Designing a nanobody against Giardia SGF29

A tryptophan in a loop near the end of the target chain marks this site, with aromatic, aliphatic and polar neighbours around it. The target is an SGF29 C-terminal domain-containing protein from Giardia, possibly just one domain of it, and the binder is a nanobody. All structures and binding effects here are predicted by computation, and none is measured in a laboratory.

Target sequence: MQKGQSVVAYVKVPYDDEMCWILANLIEVESTDGTCVVEDIVEEQPNMKRESYRVSSKHVVKFPQRGAEYKAGDRVLAVWYETNTQNWTSILYPATVLQAYPSTSIPSSVVVKLRYDGDPKISYINALWVIAAPEL

Starting nanobody: EVQLVESGGGVVQPGGSLRLSCAASGSISGISISAWYRQAPGKQRELVALILLFNITYSADSVKGRFTISRVNAKDTVYLQMNSLRPEDTALYYCYMYKNSGEDPKEYWGQGTLVTVSS

A model of the two together, with the target as the first chain:
Amino acid sequence: MQKGQSVVAYVKVPYDDEMCWILANLIEVESTDGTCVVEDIVEEQPNMKRESYRVSSKHVVKFPQRGAEYKAGDRVLAVWYETNTQNWTSILYPATVLQAYPSTSIPSSVVVKLRYDGDPKISYINALWVIAAPEL
Amino acid sequence: EVQLVESGGGVVQPGGSLRLSCAASGSISGISISAWYRQAPGKQRELVALILLFNITYSADSVKGRFTISRVNAKDTVYLQMNSLRPEDTALYYCYMYKNSGEDPKEYWGQGTLVTVSS
């Protein structure tokens, strides 16, 4: 991975008690202790510095993951689309793939039918917004 | 009905530069993916570069380091800066936008703008 690479990273955000997977930029490549530094891809407050986190390099995944193939039963993380605000989150949430199918009109474009954990509703997400769930 | 309109194509010598632009004819809310595709005669349409929300980008290996995709804050205009052009870059270049609403995703394509790199 290179400095400036977009990634997904497992961090403890300041406003939540639980760890979560966030979209970030790699700002320091892996050091000798097996850690790297990521910067949150969004600001919590306008015109304020983005939060930075020192994390295990094992908890950092390149984003997007082009060319990934998904099958029913696969565990994934996916960006959430909030219909009330018509906005995408920068946090990825765990889900199970129900089906994936290529677009007939766009080579290598894939739509993933999935169900987020705890959500009774089925969602259809472009695979560019999906990664295989990393092992912790 | 919203249309994507490309511009900036033309004829250049090898090593030259061009900047393609793509604008929607109306406002499109909810665009999460924008991209440039190209198709040379007799070949399949292929991805050149894409830009997601949060300015996350990807470029095909064949153009990496030479082409840069970008977007203005209004999200209605997407650019492709093409440097160090080669004859094999000659193609019809199409703008693409993808709206991912939770219920009914939509795809938008432009008509294409021709880029010719003279040999």

Residues are numbered sequentially along each chain, without an antibody numbering scheme. Each step makes changes to the best design so far, called the template, and is compared with it. All changes are in the binder, whose three variable loops are CDR1, CDR2 and CDR3.

1. Does S29T+L52F retain, exceed or fall short of the template's predicted binding? It falls far short. Position 29 in CDR1 has no steady contact before or after. In CDR2, Phe52 meets the same target residues as leucine: Phe63, Pro64, Leu128 and Trp129. The contacts do not explain the loss, though a rigid ring may fit this hydrophobic hollow less well.

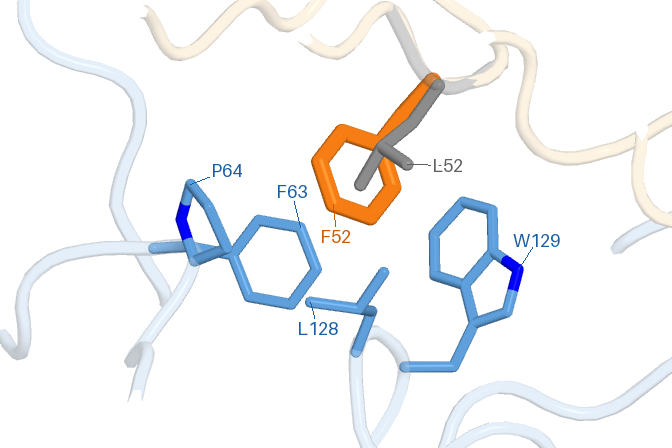
L52F beside target Phe63, Pro64, Leu128 and Trp129, with the old side chain gray, the new one orange and target residues blue. Each close-up shows one of several predicted models, with close polar atoms joined by dashes; only those that persist from model to model count as bonds in the text.

2. Is S34T+Y98F predicted to weaken or strengthen the grip on the target? It strengthens it, and this becomes the template. Without its hydroxyl, the ring at CDR3 position 98 stays against target Asn126 and adds the nonpolar Val111. Position 34 in CDR1 still has no steady contact. Binder Ser32, Tyr96 and Asn100 gain hydrogen bonds to target Trp129, Ser109 and the Tyr124 backbone, respectively. Either change could be responsible.

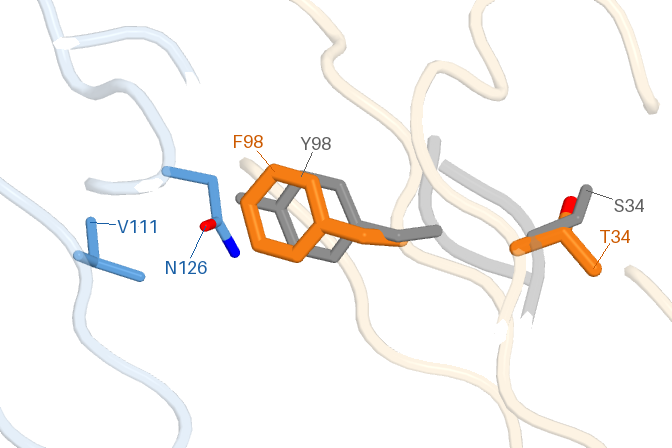
Y98F and S34T, with target Val111 and Asn126.

3. What is the expected outcome of L53I+N100F? Binding is likely much impaired. Ile53 in CDR2 keeps leucine's contacts with target Trp88 and Trp129. Phe100 in CDR3 stays on Trp88 and reaches Tyr81 and Ile125, but the hydrogen bond to the Tyr124 backbone is gone. That lost bond may matter, as may isoleucine's different branching.

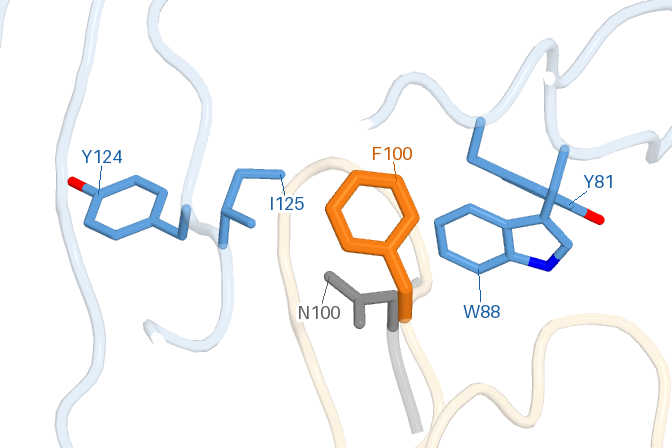
N100F among target Tyr81, Trp88, Tyr124 and Ile125.

4. Up, down or flat: where does predicted binding go after F54L+F98Q? It is about flat, and the template stays. In CDR2, the smaller Leu54 keeps target Ile41 and Val42 but lets go of Leu23, Thr89 and Ser90. Gln98 trades nonpolar contact for a hydrogen bond to target Asn126. Binder Ser32 leaves Trp129, while framework Tyr37 gains hydrogen bonds to target Ser108, so gains and losses may cancel.

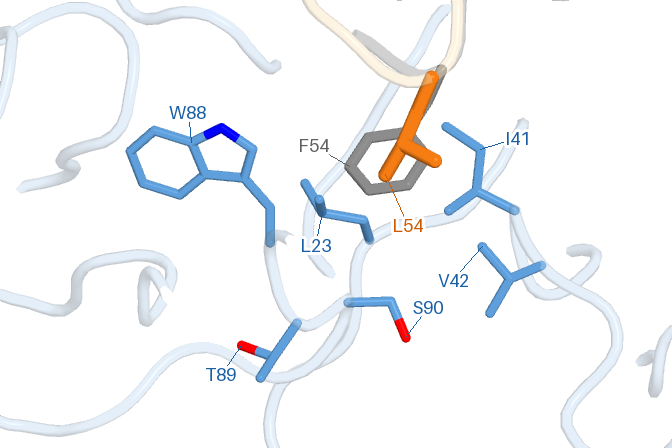
F54L with target Leu23, Ile41, Val42, Thr89 and Ser90.

5. Does L53R match, beat or trail the template in predicted binding? It trails by a wide margin. Arg53 still lies against target Trp88 and Trp129 and adds a hydrogen bond to Asn87, while binder Tyr96 loses its bond to Ser109. This change stands alone, and it suggests that a long, charged side chain suits the spot less well than compact leucine.

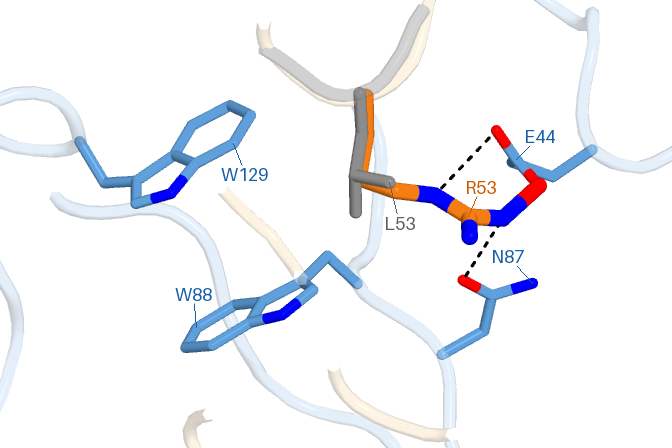
L53R near target Asn87, Trp88 and Trp129.

6. Would F54L+G102K+P105E loosen or tighten the modelled grip? It loosens it greatly, and the binder can no longer be placed reliably. In the template, CDR3 residue Gly102 grazes target Tyr124 and Pro105 rests on Val111. Since F54L was tolerated in step 4, suspicion falls on the two new charges, although that step paired it with a different change.

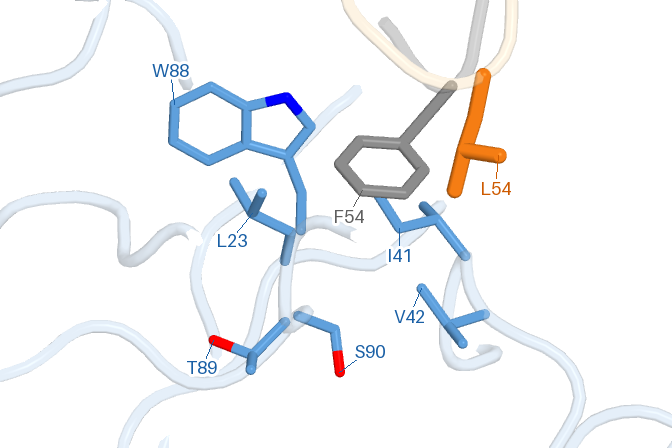
F54L and the target patch around Leu23, Ile41 and Val42.

7. How is L53R+E103D expected to fare? Binding is likely impaired. Arg53 stays on both target tryptophans and now forms a salt bridge with Glu43. Asp103 in CDR3 touches target Tyr124, as glutamate did. Binder Phe54 loses Val42, and Glu107 loses its hydrogen bond to target Ser105. The drop is smaller than in step 5, but even a charge partner does not seem to make arginine worthwhile.

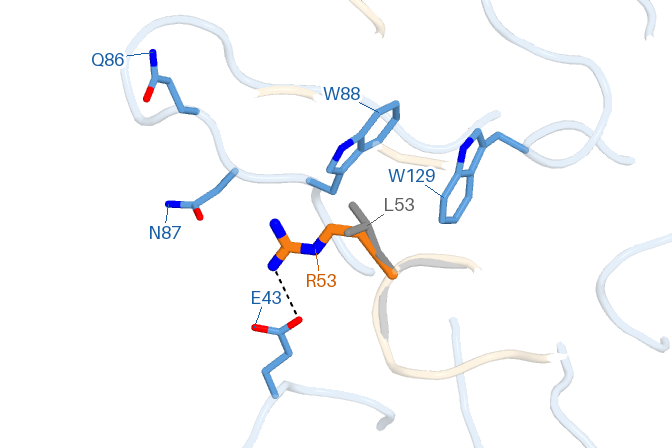
L53R with target Glu43, Trp88 and Trp129.

8. After N100Q+G102P, is predicted binding up, down or flat? It is up, and both changes carry forward. Gln100, a longer amide, preserves the contact with target Trp88 and the hydrogen bond to the Tyr124 backbone. Pro102 touches Thr83, where glycine only brushed Tyr124. Binder Glu107 gives up hydrogen bonds to target Ser103 and Ser105. Proline may steady CDR3 in a useful shape, but its share cannot be separated from glutamine's.

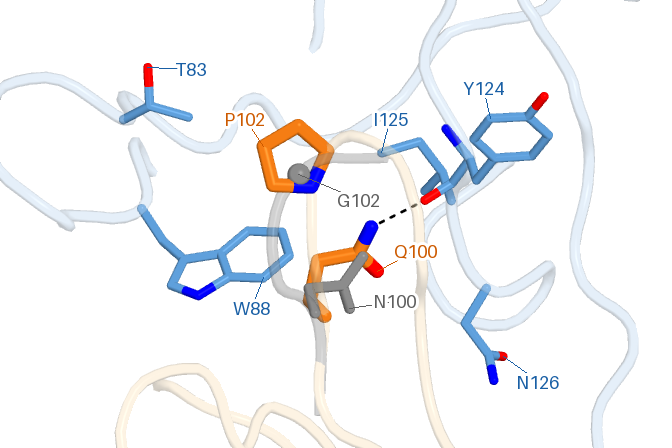
N100Q and G102P beside target Thr83, Trp88 and Tyr124.

9. Does S32T+F54Y+Y58S retain, exceed or fall short of the template's computed binding? It exceeds it and becomes the template. Thr32 in CDR1 keeps serine's contacts with target Trp88 and Trp129. Tyr54 still covers Leu23, Ile41, Val42 and Ser90 and adds a hydrogen bond to the Trp88 backbone, plausibly through its new hydroxyl. The smaller Ser58 in CDR2 keeps a bond to target Arg66 and touches Pro64, while the backbone of binder Ser59 also bonds to Arg66. The credit belongs to the set.

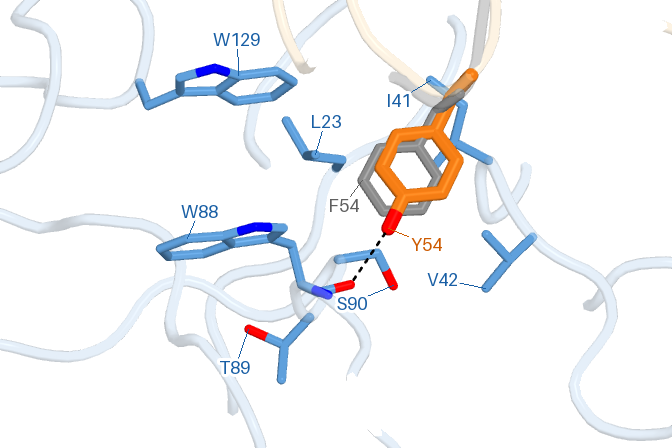
F54Y among target Leu23, Ile41, Val42, Trp88 and Ser90.

10. Should Y54S+P102L weaken or strengthen the predicted hold? It weakens it severely, leaving no dependable model of the complex. Serine is probably too short to cover Tyr54's hydrophobic patch or reach the target's Trp88 backbone. Leucine also removes the constraint of Pro102, which in the template sits against target Tyr81 and Trp88 and shares a backbone hydrogen bond with Tyr124. Either loss could be enough.

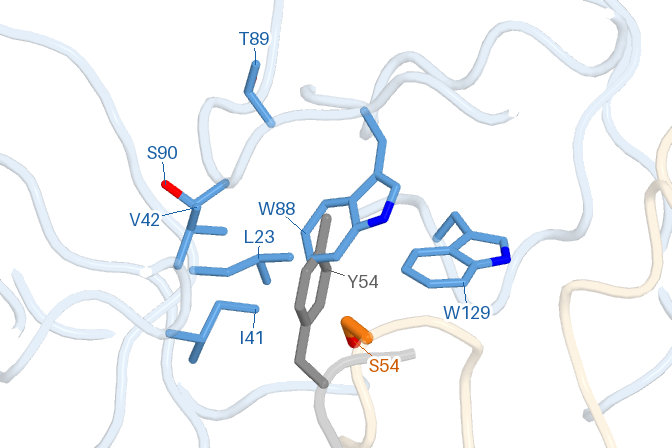
Y54S with target Leu23, Ile41, Val42 and Trp88.

11. What outcome is expected from P105A? Binding is likely improved, and alanine joins the template. Pro105 touched target Val111 and Tyr124, whereas Ala105 has no steady contact, and binder Thr32 and Pro102 each lose a hydrogen bond. The gains come in the framework: Tyr37 bonds to the target's Ser108 backbone, Arg45 meets Ile106 and Leu47 meets Pro107. Freeing this part of CDR3 may let the framework settle closer.

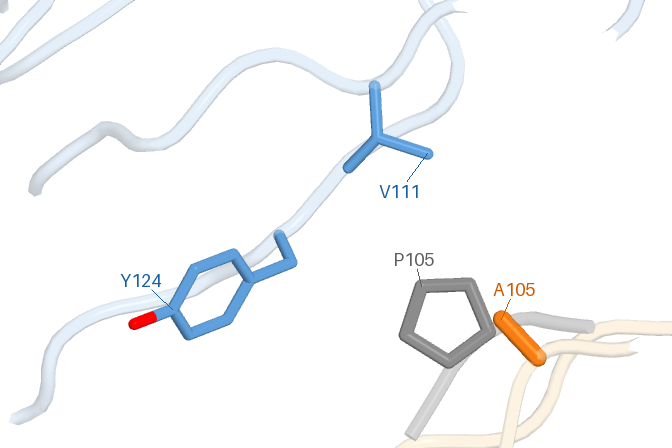
P105A near target Val111 and Tyr124.

12. Up, down or flat: what is predicted for L52H+Y96G+P102E? It is far down, with no trustworthy binding position. Histidine brings polarity where Leu52 met target Phe63, Pro64 and Trp129. Glycine strips away the CDR3 side chain that lay against target Ser108 and bonded to its backbone. Glutamate puts a charge where proline touched Tyr81. Each is a plausible cause, and none is isolated.

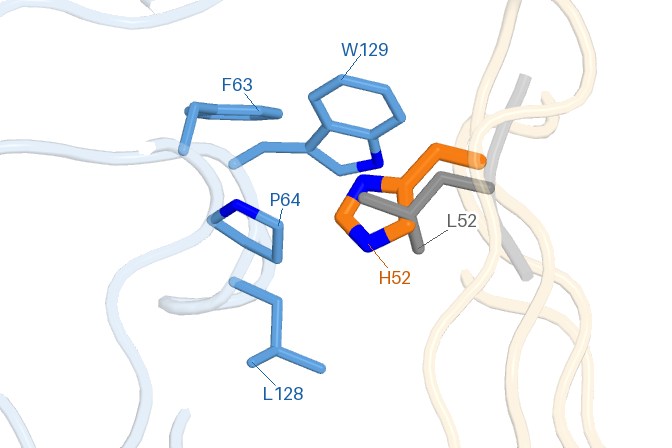
L52H beside target Phe63, Pro64, Leu128 and Trp129.

13. Does L53P keep, surpass or miss the template's predicted binding? It misses by a long way. Pro53 still touches target Trp129, but binder Ile33 loses that tryptophan and Leu52 loses Phe63. Proline restricts the backbone and lacks its amide hydrogen, so it may distort CDR2 and unsettle nearby contacts.

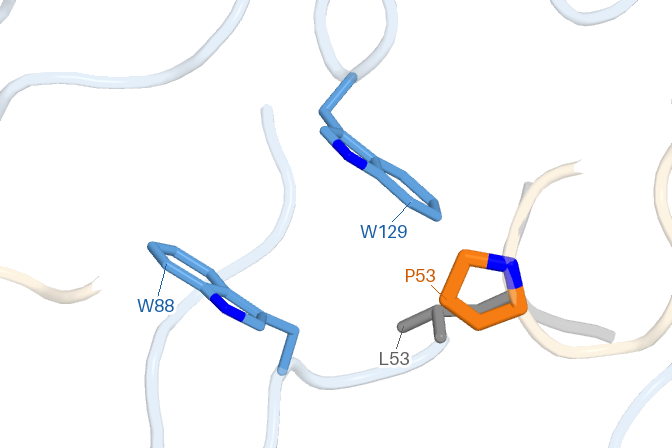
L53P with target Trp88 and Trp129.

14. Is the modelled grip weaker or stronger with T32R+I33T+L52F? It is much weaker, and the binder's placement becomes uncertain. All three original residues touch target Trp129, and Ile33 in CDR1 also meets Asn126 and Leu128. Added charge, polarity and bulk probably disturb this shared surface. L52F appears in a large loss for the second time, though again in company.

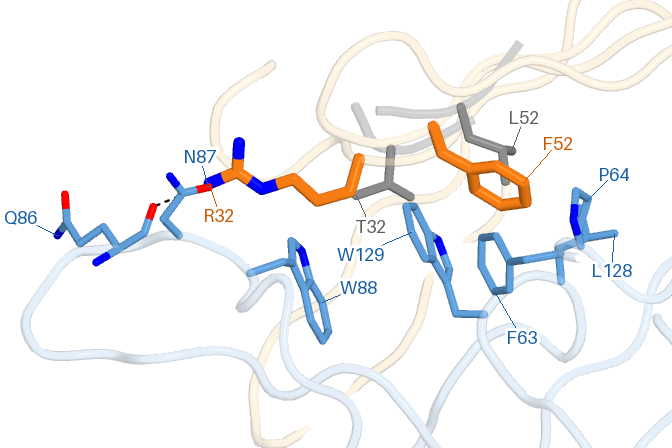
L52F and T32R around target Phe63, Trp88, Leu128 and Trp129.

15. What binding should we expect after I33M? It is likely much impaired. Met33 keeps only target Leu128, giving up Asn126 and Trp129. Binder Leu53 picks up Trp88, but framework Tyr37 and Leu47 lose Pro107, and Tyr37 loses its bond to the Ser108 backbone. Methionine is hydrophobic too, so isoleucine's compact, branched shape is probably what counts.

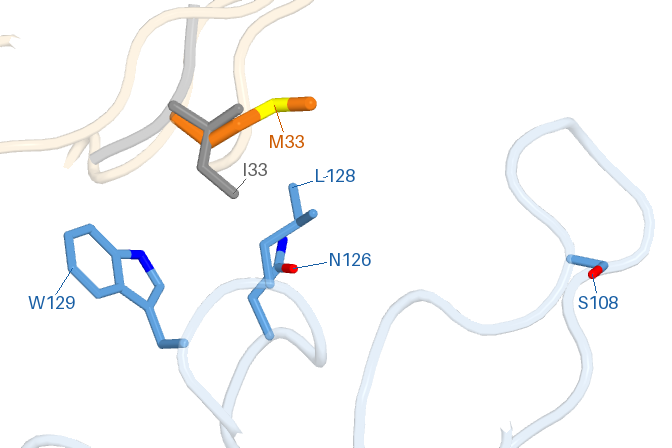
I33M near target Asn126, Leu128 and Trp129.

16. Does predicted binding go up, go down or stay flat with T32V+S59D+F98Y? It stays about flat, so the template is kept. Val32, similar in shape to threonine, remains on target Trp129 and adds a backbone hydrogen bond to it. Asp59 in CDR2 bonds to Arg66 through its backbone, as serine did, which may explain the tolerance. Tyr98 keeps target Asn126 but loses Val111.

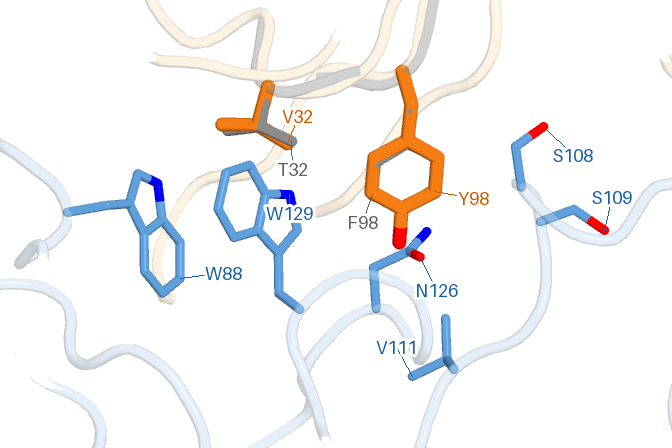
F98Y and T32V with target Val111, Asn126 and Trp129.

17. Does I56D retain, exceed or fall short of the template's expected binding? It falls far short, and no reliable complex emerges. Ile56 in CDR2 nestles among target Ser6, Leu23, Ile41 and Phe63. Aspartate probably fails there because it sheds nonpolar surface and sets a charge in largely hydrophobic surroundings.

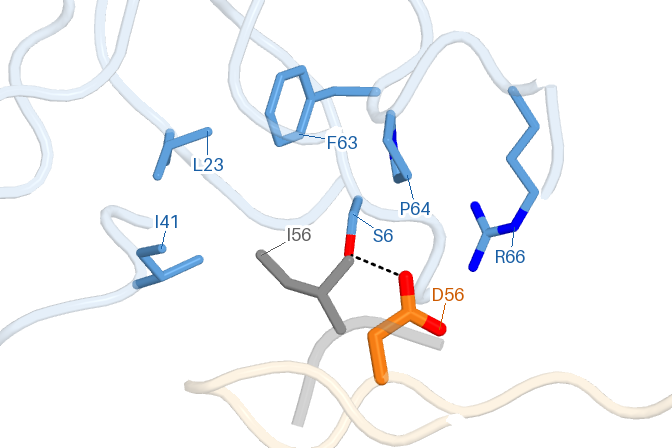
I56D among target Ser6, Leu23, Ile41 and Phe63.

The best design is the template from step 11, carrying S32T+S34T+F54Y+Y58S+Y98F+N100Q+G102P+P105A. It is predicted to bind far better than the starting nanobody, and its interface is modelled with confidence.

Final nanobody: EVQLVESGGGVVQPGGSLRLSCAASGSISGITITAWYRQAPGKQRELVALILLYNITSSADSVKGRFTISRVNAKDTVYLQMNSLRPEDTALYYCYMFKQSPEDAKEYWGQGTLVTVSS

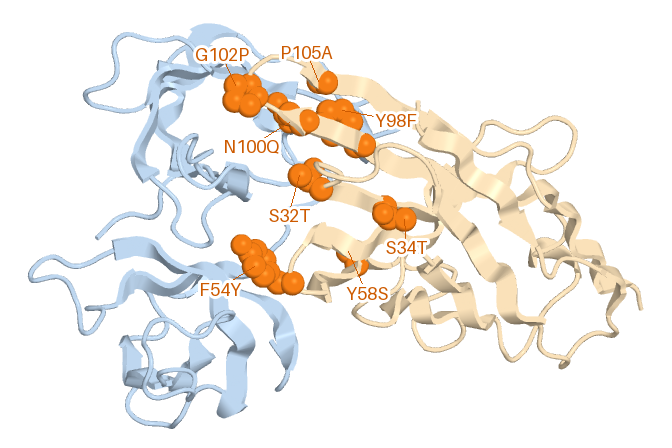
The whole final complex, with the target pale blue, the binder pale orange and side chains that differ from the start as orange spheres.

The predictions favor closely fitted aliphatic side chains around target Leu128 and Trp129: binder Ile33, Leu52 and Leu53, with a small residue such as threonine at 32. On the patch around target Leu23 and Ile41, they favor Ile56 and a large side chain at 54, where tyrosine also bonds to the Trp88 backbone.

Polar contacts surround this core. Binder Ser58 and the backbone at 59 hold target Arg66, Tyr37 and Tyr96 hold Ser108, and an amide at 100 reaches the Tyr124 backbone. In CDR3, the preferred combination includes Phe98, Pro102 and Ala105, though position 98 appears fairly tolerant.

The clearest changes to avoid are methionine at 33, arginine or proline at 53, and aspartate at 56. Rings at 52 and replacements for Pro102 are also suspect, though tested only alongside other changes. On this target, the predictions reward a snug hydrophobic fit more than an added charge.